# Mutating a minibinder against a Bacteroidota ferredoxin

The starting design was a 63-residue, three-helix minibinder, and its target was a ferredoxin from Bacteroidota, possibly a single domain of that protein.

Target sequence: MAKPNPQLISAIERTVLKLQTGAPYEWGHMGACNCGNLAQELTKLTKGEIHQYAMQRHGDWNEQLIDYCPTSGYPMDLMISKMIDAGLSIDDLAHLERLSDQTILRQIPKERRDKMNQNSREDVILYMQTWANLLREKWIENQEISDALRVEKKLNQPALV

Starting design: NSANIAFGLRLSVYIFENDFKKAKTPEEKEKVRQEAKGFMEKYGEYMSPTTKELHQKLYKYMQ

All structures and outcomes here are computed predictions, untested by experiment.

Helix 1 supplied most of the interface. Its Phe7 and Leu11 lay against hydrophobic target residues, while Arg10, Asp19 and Lys22 formed salt bridges. Helix 2 rested on target Met30, and helix 3 met target Leu65 and Asp67. Each new design was made from the running best and compared with it.

## Phe16Tyr

Phe16, in binder helix 1, had no lasting contact with the target. Upon Phe16Tyr, the complex was predicted to form more readily, and the mutation was kept. The tyrosine only grazed target Arg98. Elsewhere, binder Asn4 gained a hydrogen bond to target Gln40, and binder Ile5 left target Cys33. These small changes did not clearly explain the gain.

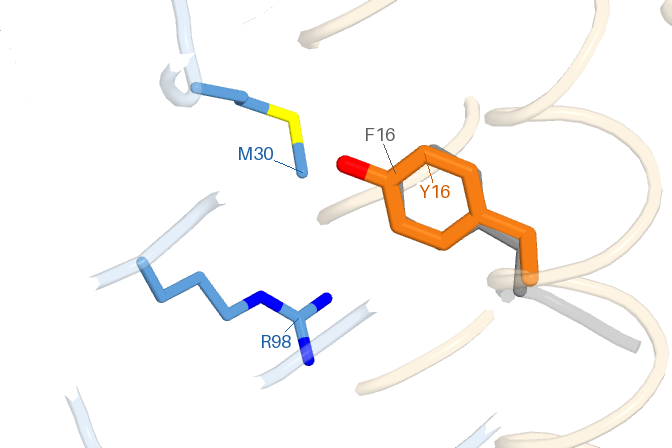
Phe16Tyr, with the old side chain in gray, the new one in orange, and target Met30 and Arg98 in blue. Here and below, any dashes link polar atoms that lie close in one sampled model; a bond that most other predictions lack is treated as absent in the text.

## Arg10Tyr and Asn18Glu

In helix 1, Arg10 paired with target Asp77, touched Met76 and hydrogen-bonded to the Leu65 backbone. Binder Asn18 touched target Ile90 and hydrogen-bonded to Asp91. Together, the mutations greatly weakened the predicted interaction and were dropped. No reliable pose emerged. Removing a positive charge and adding a negative one near target aspartates could both have hurt.

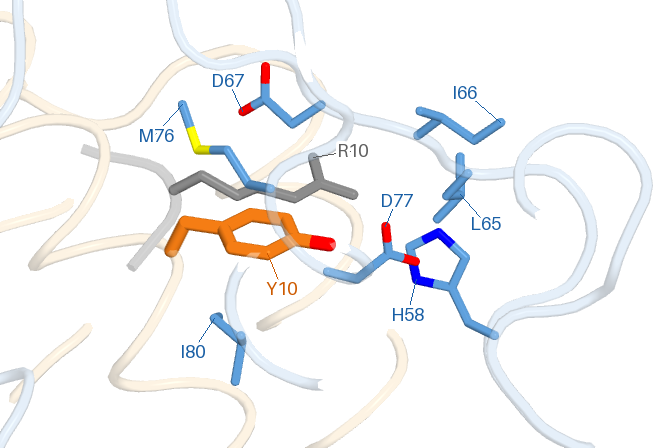
Arg10Tyr, with target Leu65, Asp67, Met76 and Asp77.

## Asp19Glu

Asp19, in helix 1, formed a salt bridge with target Arg98 but sat near the like-charged target Asp91. By the model's reckoning, Asp19Glu was a stronger binder, and it became the running best. The longer glutamate kept the bridge without the close approach to Asp91, probably easing repulsion. Binder Ile5 also regained target Cys33.

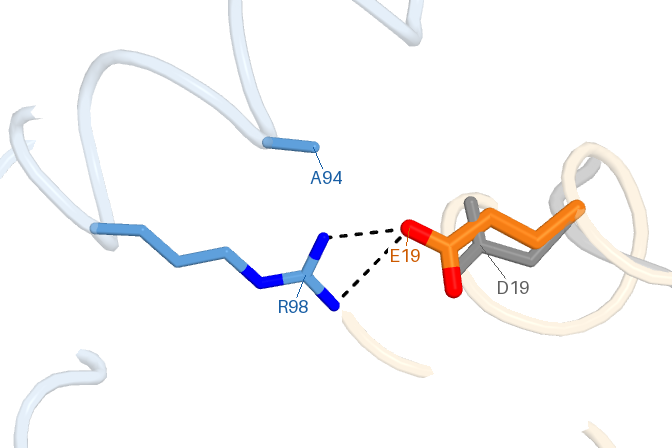
Asp19Glu, with target Ala94 and Arg98.

## Tyr43Phe and Leu54Phe

Tyr43, in helix 2, hydrogen-bonded to the backbone of target Met30, and Leu54, in helix 3, touched target Leu65. After both mutations, predicted affinity was about level with the running best, and neither was kept. Phe43 lay against target Met30 and Gly31, and Phe54 against target Asn62. New packing may have offset the lost hydrogen bond.

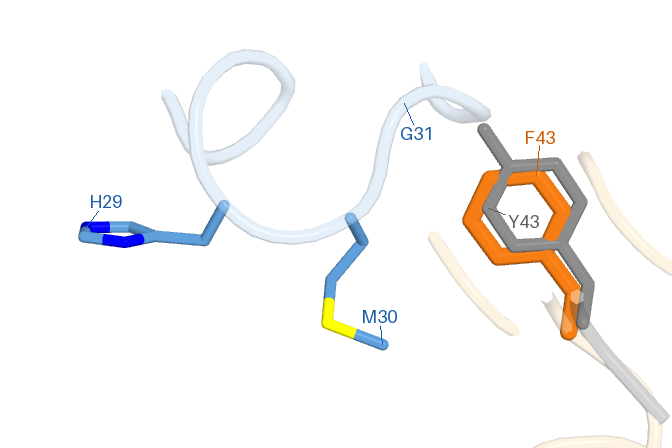
Tyr43Phe, with target His29, Met30 and Gly31.

## Phe7Pro

Phe7, in helix 1, nestled among target Cys35, Gly36, Ala39, Met76, Met79, Ile80 and Met83. The modelled interaction suffered severely with proline, which was rejected. The variant had no dependable pose. Proline probably left this hydrophobic pocket unfilled and, lacking a backbone amide hydrogen, may have disturbed the helix.

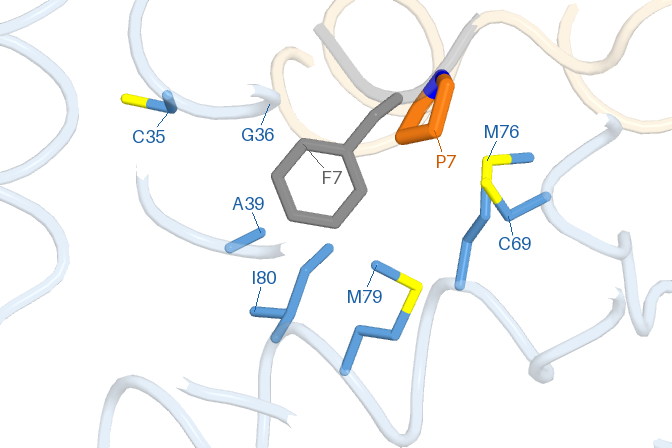
Phe7Pro laid onto the earlier pose, with target Cys35, Met76, Met79 and Ile80.

## Leu11Phe

One helical turn along, binder Leu11 contacted target Cys35, Ile80 and Leu93. Upon Leu11Phe, the complex was predicted to form far less readily, so leucine stayed. The variant could not be placed with confidence. Both residues are hydrophobic, so the rigid, bulkier ring may simply not have fitted.

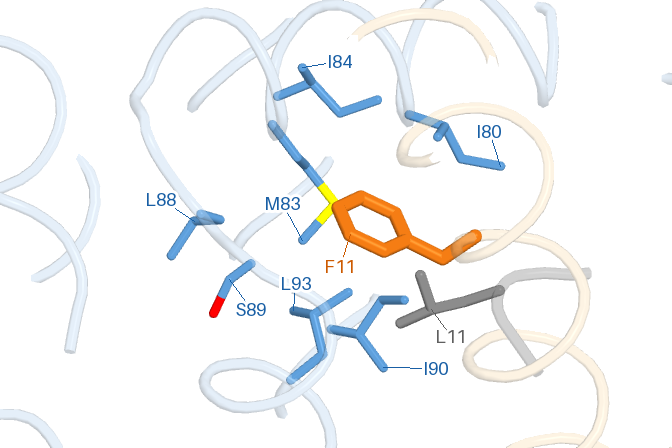
Leu11Phe, with target Ile80, Met83, Ile90 and Leu93.

## Asn1Gly

Asn1, at the binder's amino terminus, made no persistent target contact. Asn1Gly left the predicted interaction essentially alone and was not adopted. Glycine merely brushed target Glu26, consistent with a loose end that contributed little.

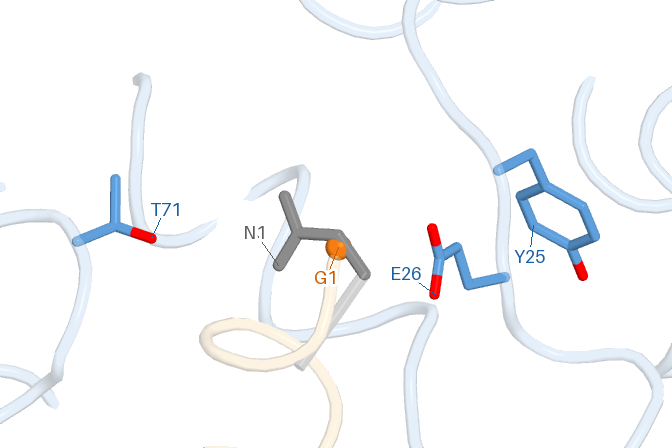
Asn1Gly, with target Tyr25, Glu26 and Thr71.

## Ile15Val and Lys22Glu

In helix 1, Ile15 rested on target Ala94, and Lys22 formed a salt bridge with target Asp91. The model judged the double variant a much weaker binder, and it was discarded. No trustworthy pose was found. The charge reversal could have repelled Asp91, and valine could have reduced packing, but their effects were not separated.

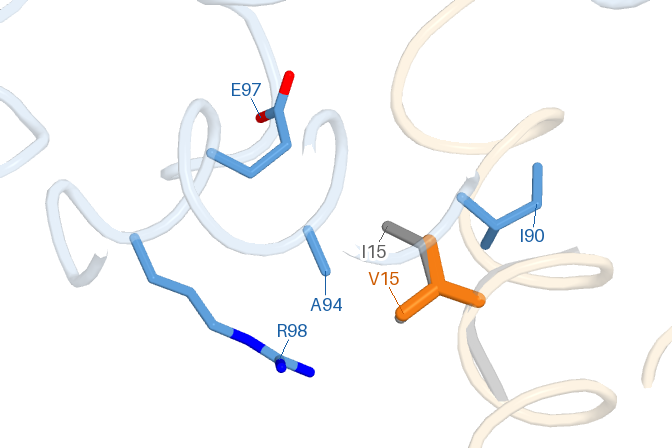
Ile15Val laid onto the earlier pose, with target Ile90, Ala94 and Arg98.

## Thr50Ala and Tyr59Leu

In helix 3, Thr50 touched target Leu65, while Tyr59 had no stable target contact. After these mutations, the binder showed a gain in predicted affinity, and both were carried forward. Ala50 touched target Leu65 and Asp67, while Leu59 stayed off the interface. The smaller alanine may have allowed a closer fit, although leucine could have helped through the binder's own fold.

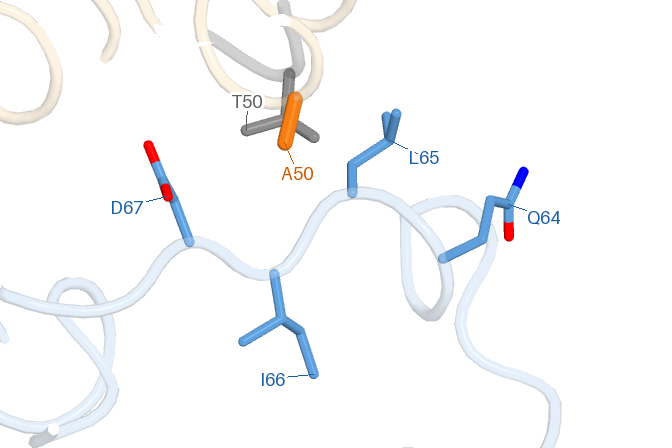
Thr50Ala, with target Leu65 and Asp67.

## Ala3Glu

Ala3, near the start of helix 1, sat against target Pro70. The computed interaction suffered with Ala3Glu, so alanine was retained. Glutamate hydrogen-bonded to target Gln40 and Thr71 and touched Cys69. Added contacts did not explain the loss, though stripping water from a charged group may have cost more than they repaid.

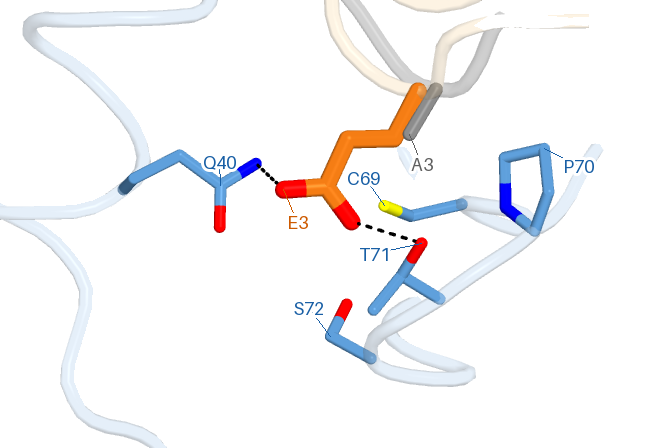
Ala3Glu, with target Gln40, Cys69, Pro70 and Thr71.

## Phe7Tyr

Binder Phe7 still occupied the pocket lined by target Met76, Met79 and Met83. Upon Phe7Tyr, the complex was expected to form much less readily, and the mutation was dropped. Tyrosine kept the ring's contacts except that with Met83. Its hydroxyl was probably unwelcome in a snug, nonpolar space.

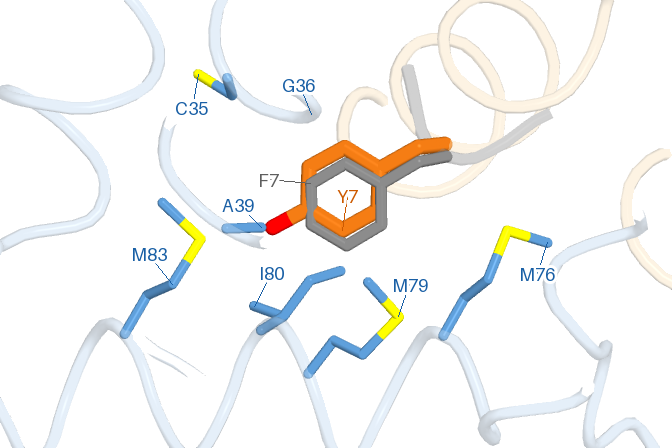
Phe7Tyr, with target Ala39, Met76, Met79 and Met83.

## Asn4His and Ala50Val

Asn4, in helix 1, hydrogen-bonded to target Asn37 and Gln40 and touched Cys33 and Gly36. Binder Ala50 lay against target Leu65 and Asp67. The pair of mutations weakened the predicted interaction and was set aside. His4 retained only target Cys33, Val50 kept alanine's partners, and binder Arg10 lost its bond to the target backbone. The lost hydrogen bonds offered a plausible cause, but neither mutation was tested alone.

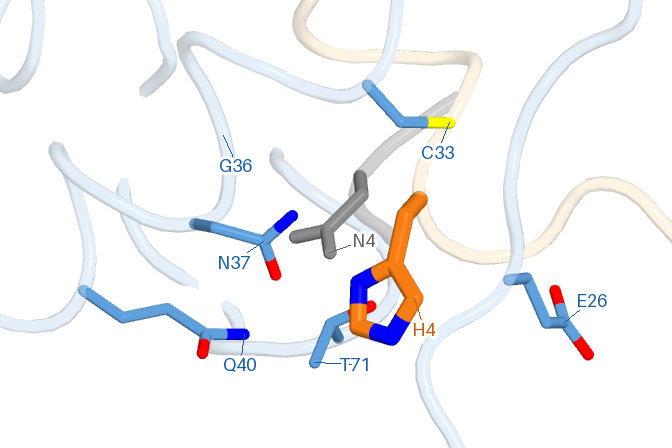
Asn4His, with target Cys33, Gly36, Asn37 and Gln40.

## Ala6Gln and Leu11Met

In helix 1, Ala6 touched target Pro70 and Met76, and Leu11 touched target Cys35, Ile80 and Leu93. By the model's estimate, this variant bound far more weakly than the running best, which stood. Its pose was uncertain. Either longer side chain might have crowded a closely fitted surface.

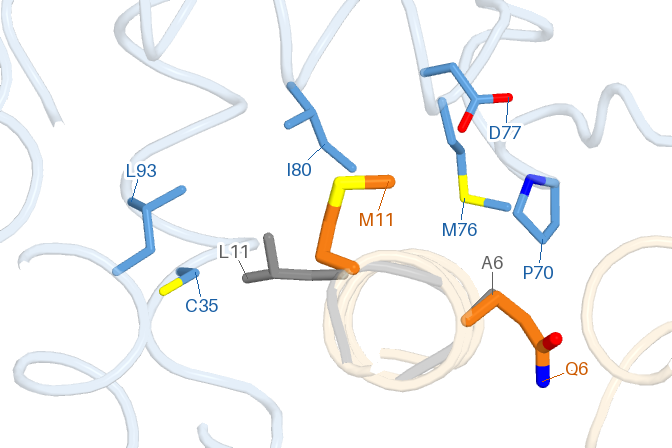
Leu11Met and Ala6Gln laid onto the earlier pose, with target Cys35, Pro70, Met76 and Leu93.

## Glu19Leu

Binder Glu19 carried the salt bridge to target Arg98. After Glu19Leu, the binder showed a large loss in computed affinity, so glutamate stayed. The pose shifted, leaving leucine in glancing contact with target Ile84. The charge pair, available to both aspartate and glutamate, had probably helped hold helix 1 in place.

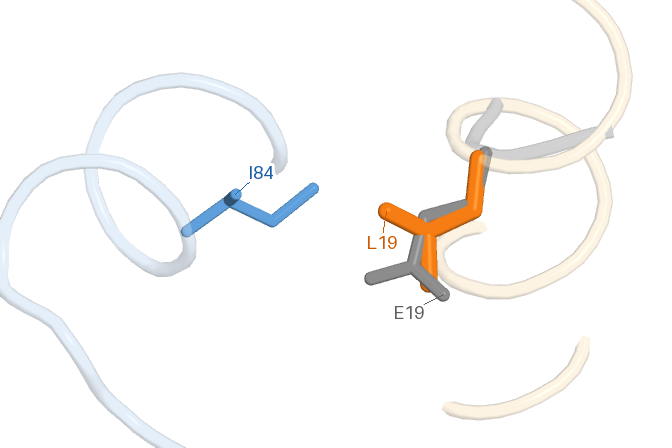
Glu19Leu, with the old binder laid onto the new pose beside target Ile84.

## Gly8Pro and Tyr14His

In helix 1, Gly8 skimmed target Ala32, while Tyr14 hydrogen-bonded to target Asp77 and touched Ile80 and Ile90. The modelled interaction suffered badly, and both mutations were rejected. In a shifted pose, Pro8 met target Ile90, Leu93 and Ala94, while His14 kept the Asp77 bond but traded target Ile90 for Ile84. Binder Asn4 lost its hydrogen bonds to the target. Proline may have distorted the helix, though histidine's share remained unknown.

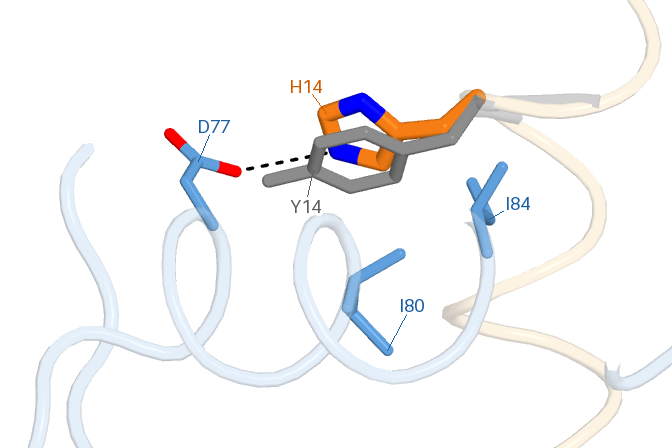
Tyr14His, with the old binder laid onto the new pose beside target Asp77, Ile80 and Ile84.

## Ile15Arg

Binder Ile15 made a hydrophobic contact with target Ala94. Upon Ile15Arg, the complex was predicted to form far less readily, and isoleucine was kept. Arginine scarcely touched target Ile90 and Ala94. Despite new contacts elsewhere, binder Glu19 lost its bridge to target Arg98, suggesting that the long, positive side chain upset both packing and charge pairing.

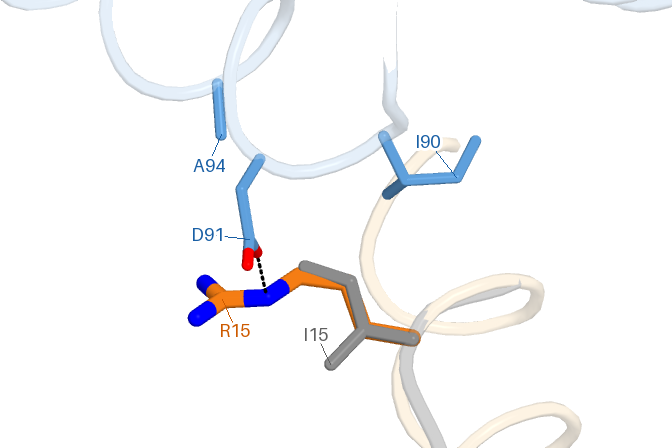
Ile15Arg, with the old binder laid onto the new pose beside target Ile90, Asp91 and Ala94.

## Arg10Tyr

Binder Arg10 formed a salt bridge with target Asp77, hydrogen-bonded to the Leu65 backbone and touched Asp67 and Met76. On its own, Arg10Tyr greatly weakened the predicted interaction and was not kept. Tyrosine lay against target Asp67, Met76, Asp77 and Ile80, but packing apparently could not replace arginine's polar bonds. This mutation may therefore have been enough to explain the earlier loss alongside Asn18Glu.

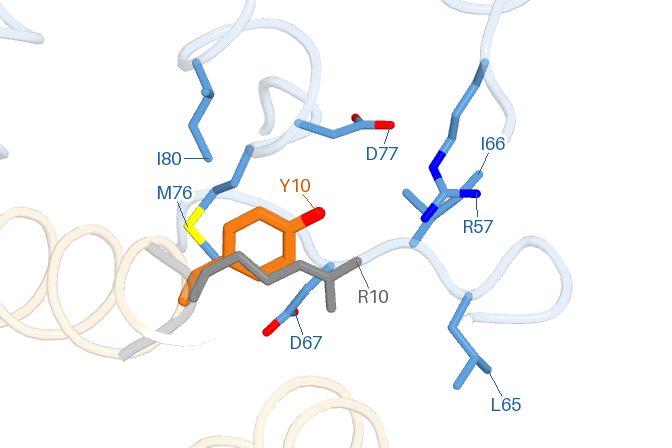
Arg10Tyr, with target Leu65, Asp67, Met76, Asp77 and Ile80.

## The overall best design

The best design combined Phe16Tyr, Asp19Glu, Thr50Ala and Tyr59Leu. It was predicted to bind far better than the start, with a confidently modelled interface.

Final sequence: NSANIAFGLRLSVYIYENEFKKAKTPEEKEKVRQEAKGFMEKYGEYMSPATKELHQKLLKYMQ

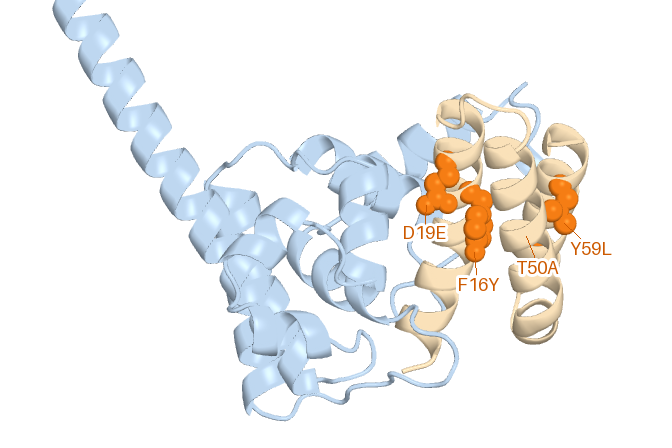
The final complex, with the target in pale blue, the binder in pale orange and the mutated side chains as orange spheres.

## What this target wants from a binder

The predictions favored an unchanged hydrophobic core on binder helix 1: phenylalanine at position 7, leucine at 11 and isoleucine at 15. Around it, they favored arginine at 10 for target Asp77, and glutamate over aspartate at 19 for target Arg98. Tyrosine was preferred at 16, for unclear reasons.

Paired mutations gave more tentative support to the binder's hydrogen-bonding Asn4 and Tyr14, small Ala6 and Ala50, and positive Lys22.

The predictions argued against proline in helix 1, a hydroxyl on the ring at 7, aromatic bulk at 11, glutamate at 3, arginine at 15 and the loss of salt bridges. The gains came from modest changes outside the core.